# Reshaping an antibody against the UPF0235 protein A2103_04590

The surface this antibody covered on A2103_04590, a UPF0235 protein from Gammaproteobacteria, centred on a loop rich in proline and lysine near the C-terminus. On one side lay an exposed tryptophan and a helical alanine, and on the other an acidic patch. Every structure and binding effect described here was computed, with nothing measured.

The target sequence: MRSDNFYHWEKENLIVQVHAQPRAKRDEIAGVYDHALKVRIKAPPVDGKANDYLCRFLADQFEVPIRQVILKSGEHDRKKRFQIHAPQKLPKEISADDKQNRTR

The starting antibody Fv: VH: QVQLVQSGAEVKKPGSSVKVSCRASGGTFSISAISWVRQAPGQGLEWMGGISVFFDTAHYAQKFQGRVTITADASTSTAYMELSSLRSEDTAVYYCARGNVSIGGPVSLGFGHLAYWGQGTLVTVSS VL: AIRMTQSPSSVSASVGDRVTITCRASQSIKNKTAWYQQKPGKAPKLLIYSVSNLQSGVPSRFSGSGSGTDFTLTISSLQPEDFATYYCQQRRYNVVTFGPGTKVDIK

Here is the predicted structure of the unmutated complex.
Amino acid sequence: MRSDNFYHWEKENLIVQVHAQPRAKRDEIAGVYDHALKVRIKAPPVDGKANDYLCRFLADQFEVPIRQVILKSGEHDRKKRFQIHAPQKLPKEISADDKQNRTR
Amino acid sequence: QVQLVQSGAEVKKPGSSVKVSCRASGGTFSISAISWVRQAPGQGLEWMGGISVFFDTAHYAQKFQGRVTITADASTSTAYMELSSLRSEDTAVYYCARGNVSIGGPVSLGFGHLAYWGQGTLVTVSS
Amino acid sequence: AIRMTQSPSSVSASVGDRVTITCRASQSIKNKTAWYQQKPGKAPKLLIYSVSNLQSGVPSRFSGSGSGTDFTLTISSLQPEDFATYYCQQRRYNVVTFGPGTKVDIK
Repeated sequence: MRSDNFYHWEKENLIVQVHAQPRAKRDEIAGVYDHALKVRIKAPPVDGKANDYLCRFLADQFEVPIRQVILKSGEHDRKKRFQIHAPQKLPKEISADDKQNRTR
Repeated sequence: QVQLVQSGAEVKKPGSSVKVSCRASGGTFSISAISWVRQAPGQGLEWMGGISVFFDTAHYAQKFQGRVTITADASTSTAYMELSSLRSEDTAVYYCARGNVSIGGPVSLGFGHLAYWGQGTLVTVSS
Repeated sequence: AIRMTQSPSSVSASVGDRVTITCRASQSIKNKTAWYQQKPGKAPKLLIYSVSNLQSGVPSRFSGSGSGTDFTLTISSLQPEDFATYYCQQRRYNVVTFGPGTKVDIK
């Protein structure tokens, strides 16, 4: 990718790099760090459970059904790539840039 | 300050079509979602559908699927609703509406709570 | 599709009365609710969003509560300007459904 951003748009799909921080006191989007969206979650760092929890949290934050949140890579890594189809809400860290959104 | 201004009242014959416009001002149109809601005389509110301008994607209530087309023109900040094959029971006031504008925080791209409403457009279908 | 019902369909009340309107969804809509006030000949006005958040400019005598499928709008002390029809709304799954409305009339 030519962009240094932690996200980009592929038509209606938001592709976002996430840095997961488990065992947090609260679930939250904690800004941008090292080219990733930092996401704190209360779940323990057990990959299967942490990944499921993270998907549910992202689905809630972007206001989409869980089936529209897809872990694309980083299943066993703290730095993960997600695809979010047609998000209905964007956190402040992500801009609604329109050029990449308009075409199929 | 967001304002929604709709086109004027129309009288139509059964079987024809109507296209109502909704011009938005005072907000970022490209990230808005515009809903269309109608109200027949003495009746409740009925959501017909809406358009996510950001995704250029319309969604329709099942009752209106096939008869309604909702579009948006970002260059004029205007949304449109076209209802075809008009019947007398389509006589109603047609409203456009949109959700709140978020400044400096999370951005809503979908159909949210409807904070801003147009003035309404009366469409009368009579022979 | 999610169906919404409201109760009562109408109520006659006096200035100063406490009025409670309930709304029920056919399945969970989480916190994806809103309440609207409509007076004759006017567009609806948003009162409450996301269960209990008061829209800017709405008097504090209006309040909302509930969760899941059952939601309530309360007017703690009815004022002359509150005689109107009230609608609940859900927006879960990016589809909007209104309740049938509750008319609040002066007694």

Numbering runs sequentially along each chain, and antibody residues are marked heavy or light. In the starting model, heavy CDR-H3 ran along the target's Q88 to L90, heavy CDR-H2 covered target W9, and the light chain faced target D60 and E63. Each candidate was built on the current lead, the best design up to that point, and compared with it.

## Heavy F55N + heavy G104V

Here F55N + G104V sharply lowered predicted binding. Heavy F55 in CDR-H2 had rested against target W9, E12, A86 and P87, while heavy G104 in CDR-H3 only grazed target K92. The candidate could not be placed reliably on the target. Losing the broad ring may have been costly, though valine could also have stiffened the loop.

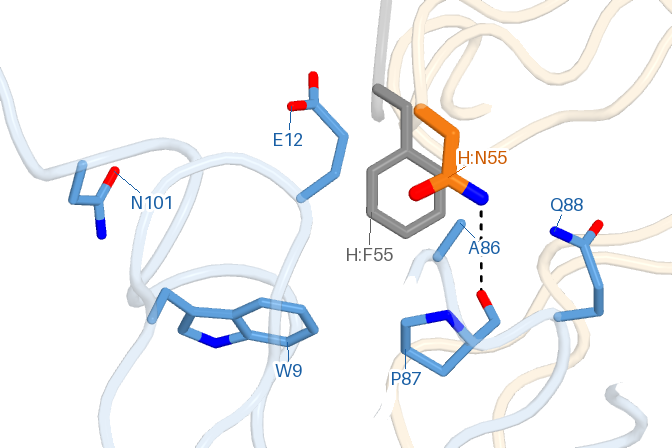
Heavy F55N near target W9, E12, A86 and P87, with the old side chain gray, the new one orange and target residues blue. These views use one predicted model apiece and draw its polar contacts as dashes; the text follows the consensus of the predictions, so the two can differ.

## Heavy V107A + light R91A

The change was V107A + R91A, and the predicted hold on the target was far looser. Heavy V107 had made a backbone hydrogen bond with target L90, and light R91 in CDR-L3 a salt bridge with target E63. No dependable binding mode emerged. Alanine can still make backbone bonds, so the missing charge is a natural suspect, but neither replacement was tested alone.

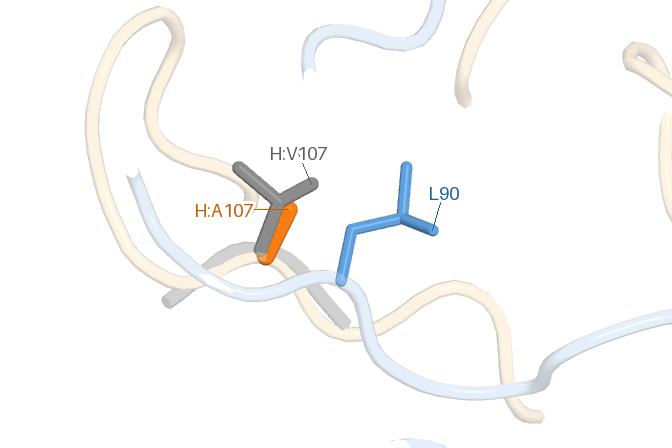
Heavy V107A beside target L90.

## Heavy F111L + light K30R

Swapped into the current lead, F111L + K30R hardly altered predicted binding. Heavy position 111 in CDR-H3 went from no lasting contact to brushing target Q88. In CDR-L1, light R30 kept the lysine's charge but lost its salt bridge to target D60, and heavy T57 lost its hydrogen bond to target E12. Both links were apparently dispensable here. The starting design remained the lead.

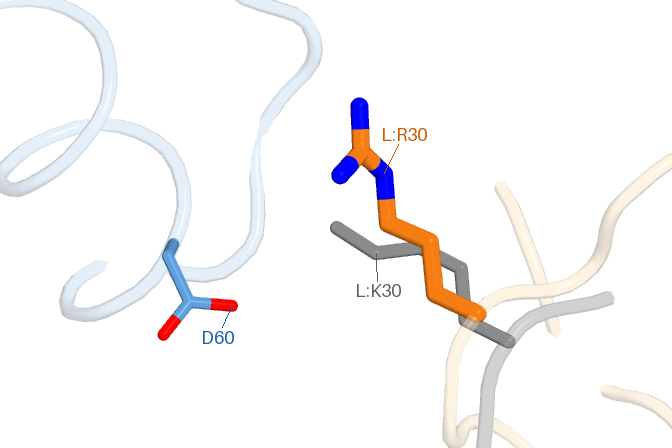
Light K30R beside target D60.

## Heavy S108A + heavy G110N

What S108A + G110N did, basically, was greatly reduce predicted binding. In CDR-H3, heavy S108 had skimmed target Q88 and K89, and heavy G110 had bonded backbone to backbone with Q88. The model no longer settled on a convincing complex. A side chain at 110 may have crowded that close approach.

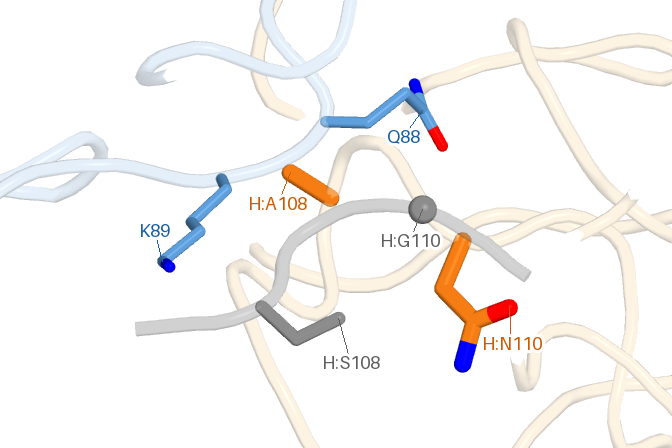
Heavy S108A and G110N near target Q88 and K89.

## Heavy F54Y + light N94R

Once F54Y + N94R was made, the predicted interaction was badly undermined. Heavy F54 in CDR-H2 had leaned on target W9 and A96, and light N94 in CDR-L3 had both touched and hydrogen-bonded to target Q88. The candidate's position was uncertain. Either a hydroxyl at a nonpolar contact or a long arginine in a compact polar site could have been responsible.

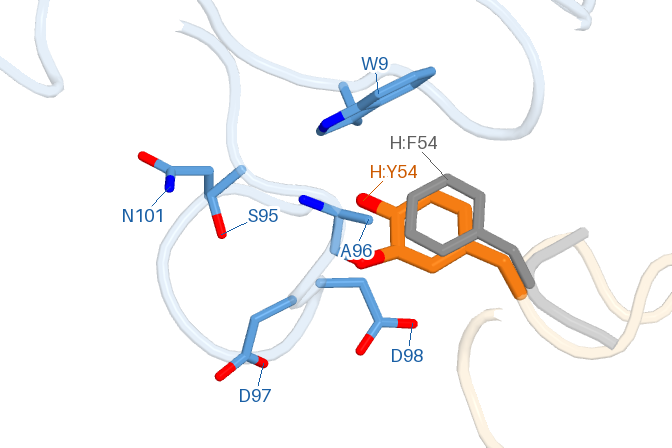
Heavy F54Y near target W9, S95, A96 and D97.

## Heavy S108L + heavy F111V

Consider S108L + F111V. Relative to the current lead, predicted affinity was greatly raised. Where serine had only skimmed the target, heavy L108 lay against target K89, plausibly using the hydrocarbon stretch of the lysine as a nonpolar surface. Heavy position 111 had no stable contact before or after, though valine may have helped shape the loop. The gain came despite losing the bond from heavy T57 to target E12, and this candidate became the lead.

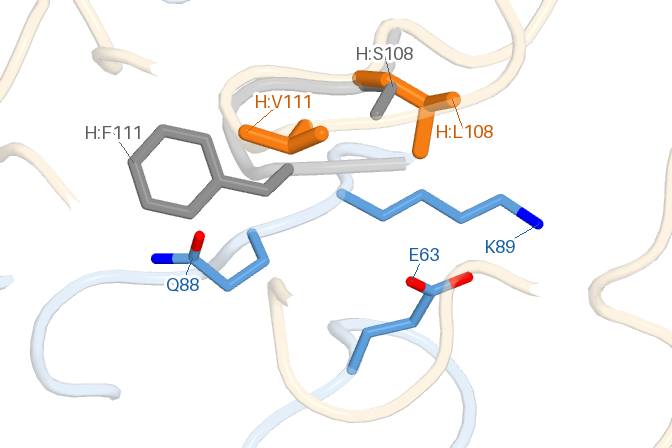
Heavy S108L and F111V with target E63, Q88 and K89.

## Heavy S30N + heavy L108V

Here S30N + L108V lowered predicted binding. Heavy position 30 in CDR-H1 lost a faint contact with target Q100. Heavy V108 merely grazed target Q88 and K89, suggesting that valine was too short to reproduce leucine's packing. The lead stayed as it was.

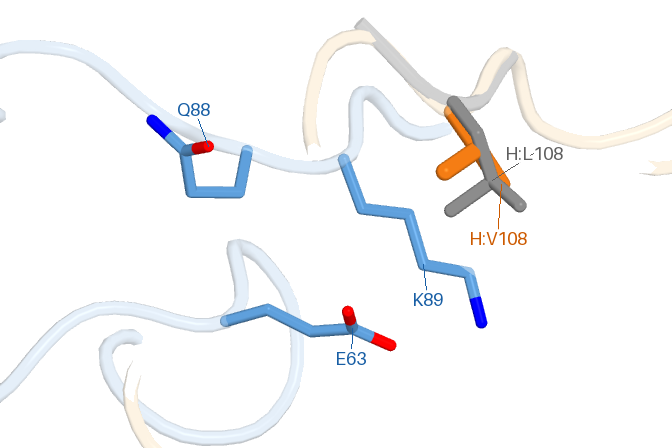
Heavy L108V near target E63, Q88 and K89.

## Heavy F55Y + light I29S

With F55Y + I29S, the predicted hold was neither clearly tighter nor looser. Heavy Y55 kept the ring's contacts with target E12, A86 and P87 and added a hydrogen bond to the P87 backbone. Light position 29 in CDR-L1 stayed off the target, while light Y93 newly met target P65. The added contacts did not explain the flat result, although serine may have weakened the light loop's internal support. Neither replacement was kept.

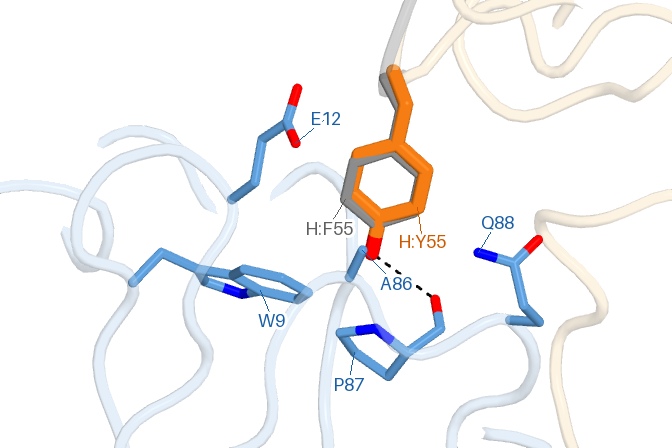
Heavy F55Y near target W9, E12, A86 and P87.

## Heavy I31N + heavy F54V

Swapped into the current lead, I31N + F54V severely impaired predicted binding. Heavy I31 in CDR-H1 had touched target A96, a contact asparagine gave up. Heavy V54 still reached A96 but no longer target W9. Together they thinned the nonpolar cover over this patch, which probably explains the drop.

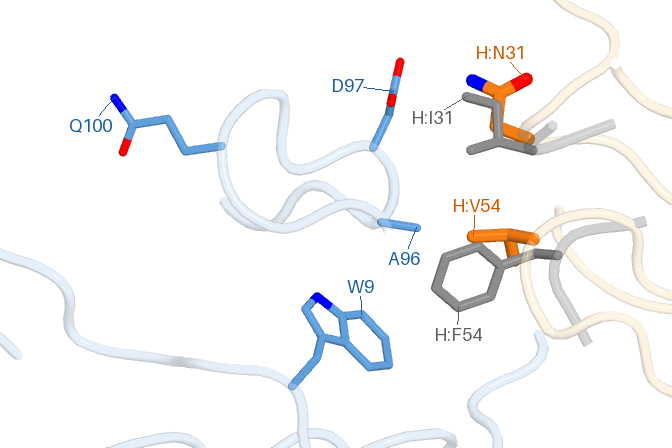
Heavy I31N and F54V near target W9 and A96.

## Heavy S52V + heavy P106T

What S52V + P106T did was boost predicted binding. Heavy V52 in CDR-H2 just reached target Q88, where serine had no lasting contact. Heavy T106 in CDR-H3 sat against target K89, as proline had. Such similar contacts leave the gain largely unexplained, though removing proline may have let the loop settle better. This became the new lead.

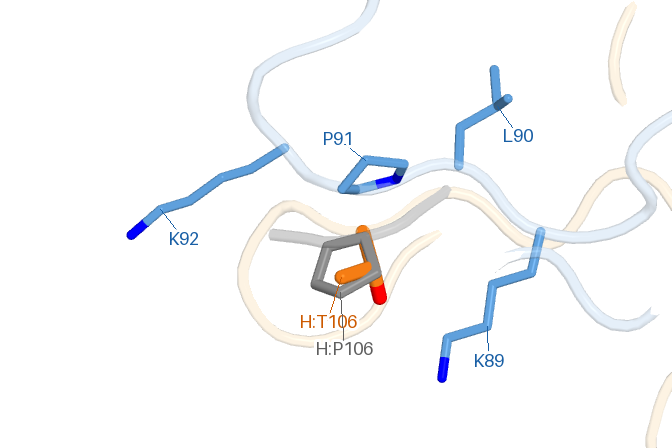
Heavy P106T beside target K89, L90, P91 and K92.

## Heavy F54W + heavy F55L

Once F54W + F55L was made, the predicted interaction was greatly weakened. In the lead, both heavy phenylalanines met target W9, with F54 also on target A96 and F55 on target E12, A86 and P87. No reliable complex was found for the candidate. Both new residues were hydrophobic, so side-chain shape seems to have mattered too.

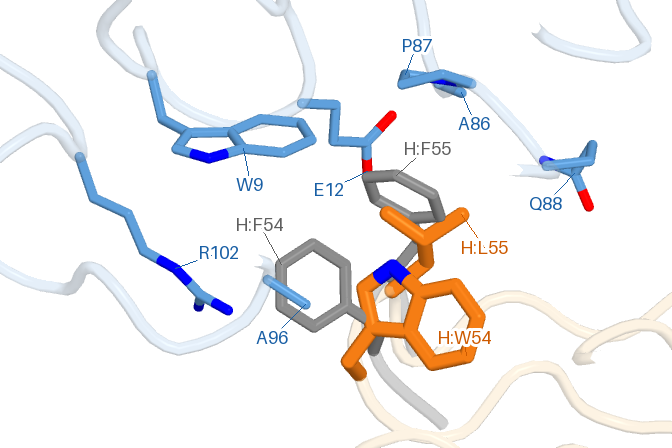
Heavy F54W and F55L, laid onto the earlier design's pose, near target W9, E12, P87 and A96.

## Heavy F55V + heavy G110L

Consider F55V + G110L. Predicted affinity fell far below the current lead's. The pair removed the heavy-chain ring beside target W9 and P87 and added bulk where heavy G110 had bonded to the target Q88 backbone. The model could not place the antibody with confidence, and either change could account for that.

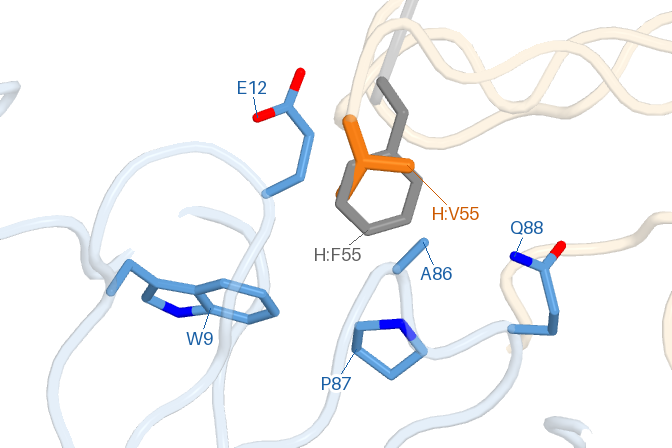
Heavy F55V near target W9, E12, A86 and P87.

## Heavy L109N + light K30G

Here L109N + K30G steeply lowered predicted binding, leaving no trustworthy binding mode. Heavy L109 in CDR-H3 had nestled against target Q88 and L90 and bonded to the Q88 backbone, while light K30 had paired with target D60. Since that salt bridge had disappeared earlier with little effect, the leucine's loss is the likelier cause, though glycine may also have loosened CDR-L1.

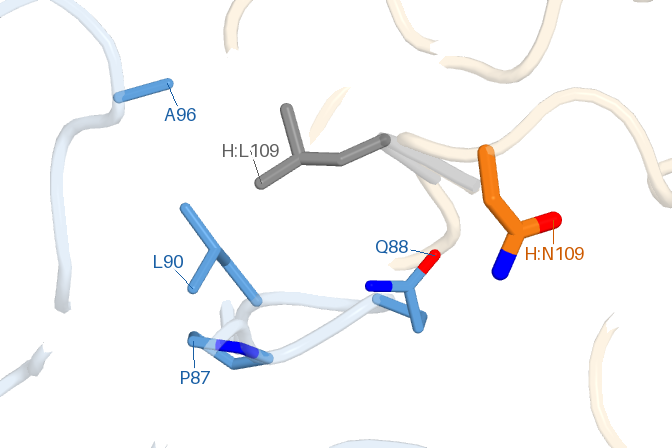
Heavy L109N, laid onto the earlier design's pose, near target P87, Q88 and L90.

## Heavy L108F + heavy G110S

The change was L108F + G110S, and the predicted hold was looser. Heavy F108 pressed on target K89, which leucine only brushed in this lead. Heavy S110 touched target Q88 but lacked glycine's backbone bond, and light N94 lost its hydrogen bond to Q88 as well. The disturbance around Q88 seems to have outweighed the extra packing, and the lead was unchanged.

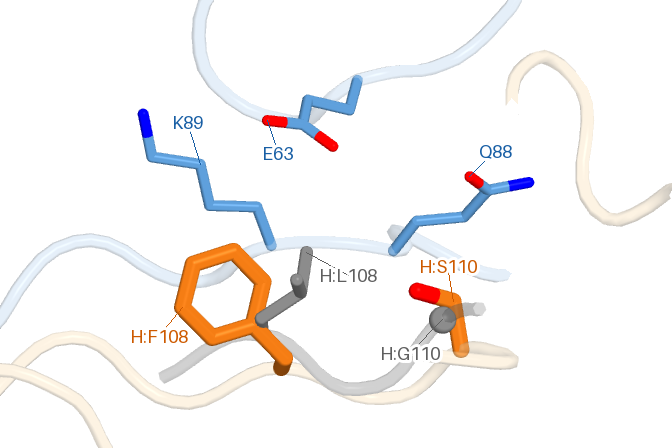
Heavy L108F and G110S near target E63, Q88 and K89.

## Heavy F55Y + heavy L114F

Swapped into the current lead, F55Y + L114F boosted predicted binding. Heavy Y55 again hydrogen-bonded to the target P87 backbone and lay against target E12, A86 and P87, although it gave up W9. Heavy position 114 in CDR-H3 made no stable target contact with either residue. Tyrosine had brought no net gain in its earlier pairing, so support from F114 or the changed background may have contributed. This candidate took the lead.

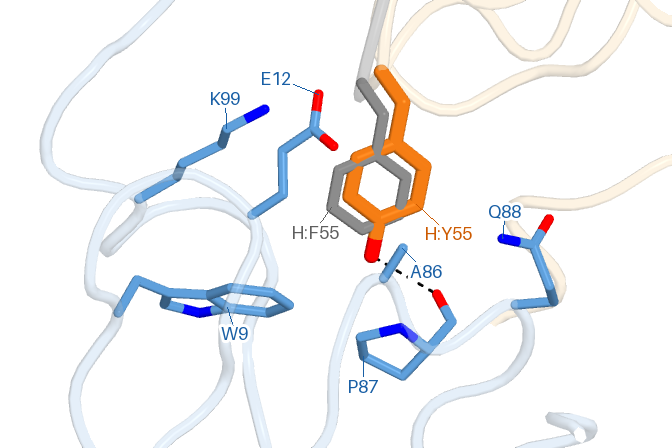
Heavy F55Y near target W9, E12, A86, P87 and Q88.

## The resulting antibody

The best design carried heavy S52V + F55Y + P106T + S108L + F111V + L114F and the original light chain. It was predicted to bind far better than the start, with a confidently modelled interface in which heavy F54 also reached target K99.

Its sequence: VH: QVQLVQSGAEVKKPGSSVKVSCRASGGTFSISAISWVRQAPGQGLEWMGGIVVFYDTAHYAQKFQGRVTITADASTSTAYMELSSLRSEDTAVYYCARGNVSIGGTVLLGVGHFAYWGQGTLVTVSS VL: AIRMTQSPSSVSASVGDRVTITCRASQSIKNKTAWYQQKPGKAPKLLIYSVSNLQSGVPSRFSGSGSGTDFTLTISSLQPEDFATYYCQQRRYNVVTFGPGTKVDIK

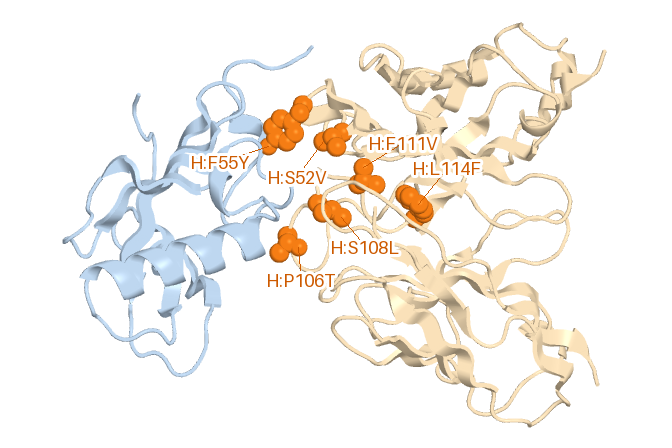
The whole final complex, with the target pale blue, the antibody pale orange and side chains that differ from the start as orange spheres.

## What this target wants

The predictions favored a CDR-H3 lying backbone to backbone with target Q88 and L90, through heavy V107, L109 and G110. Leucine suited heavy 109, and every candidate that replaced heavy G110 fared worse. Near target K89, the best design had threonine at heavy 106 and leucine at heavy 108.

They also favored aromatic rings in CDR-H2: phenylalanine at heavy 54 for target W9 and A96, and phenylalanine or tyrosine at heavy 55 for target P87. In the light chain, positively charged K32 and R91 met target E63 and compact, polar N94 met target Q88, while the salt bridge to target D60 looked less important.

Because replacements came in pairs, individual roles remain inferences. On that evidence, the predictions argue against replacing heavy F54, removing the ring at heavy 55, making heavy 109 polar, adding a side chain at heavy 110, or disturbing the light chain's links to target E63 and Q88.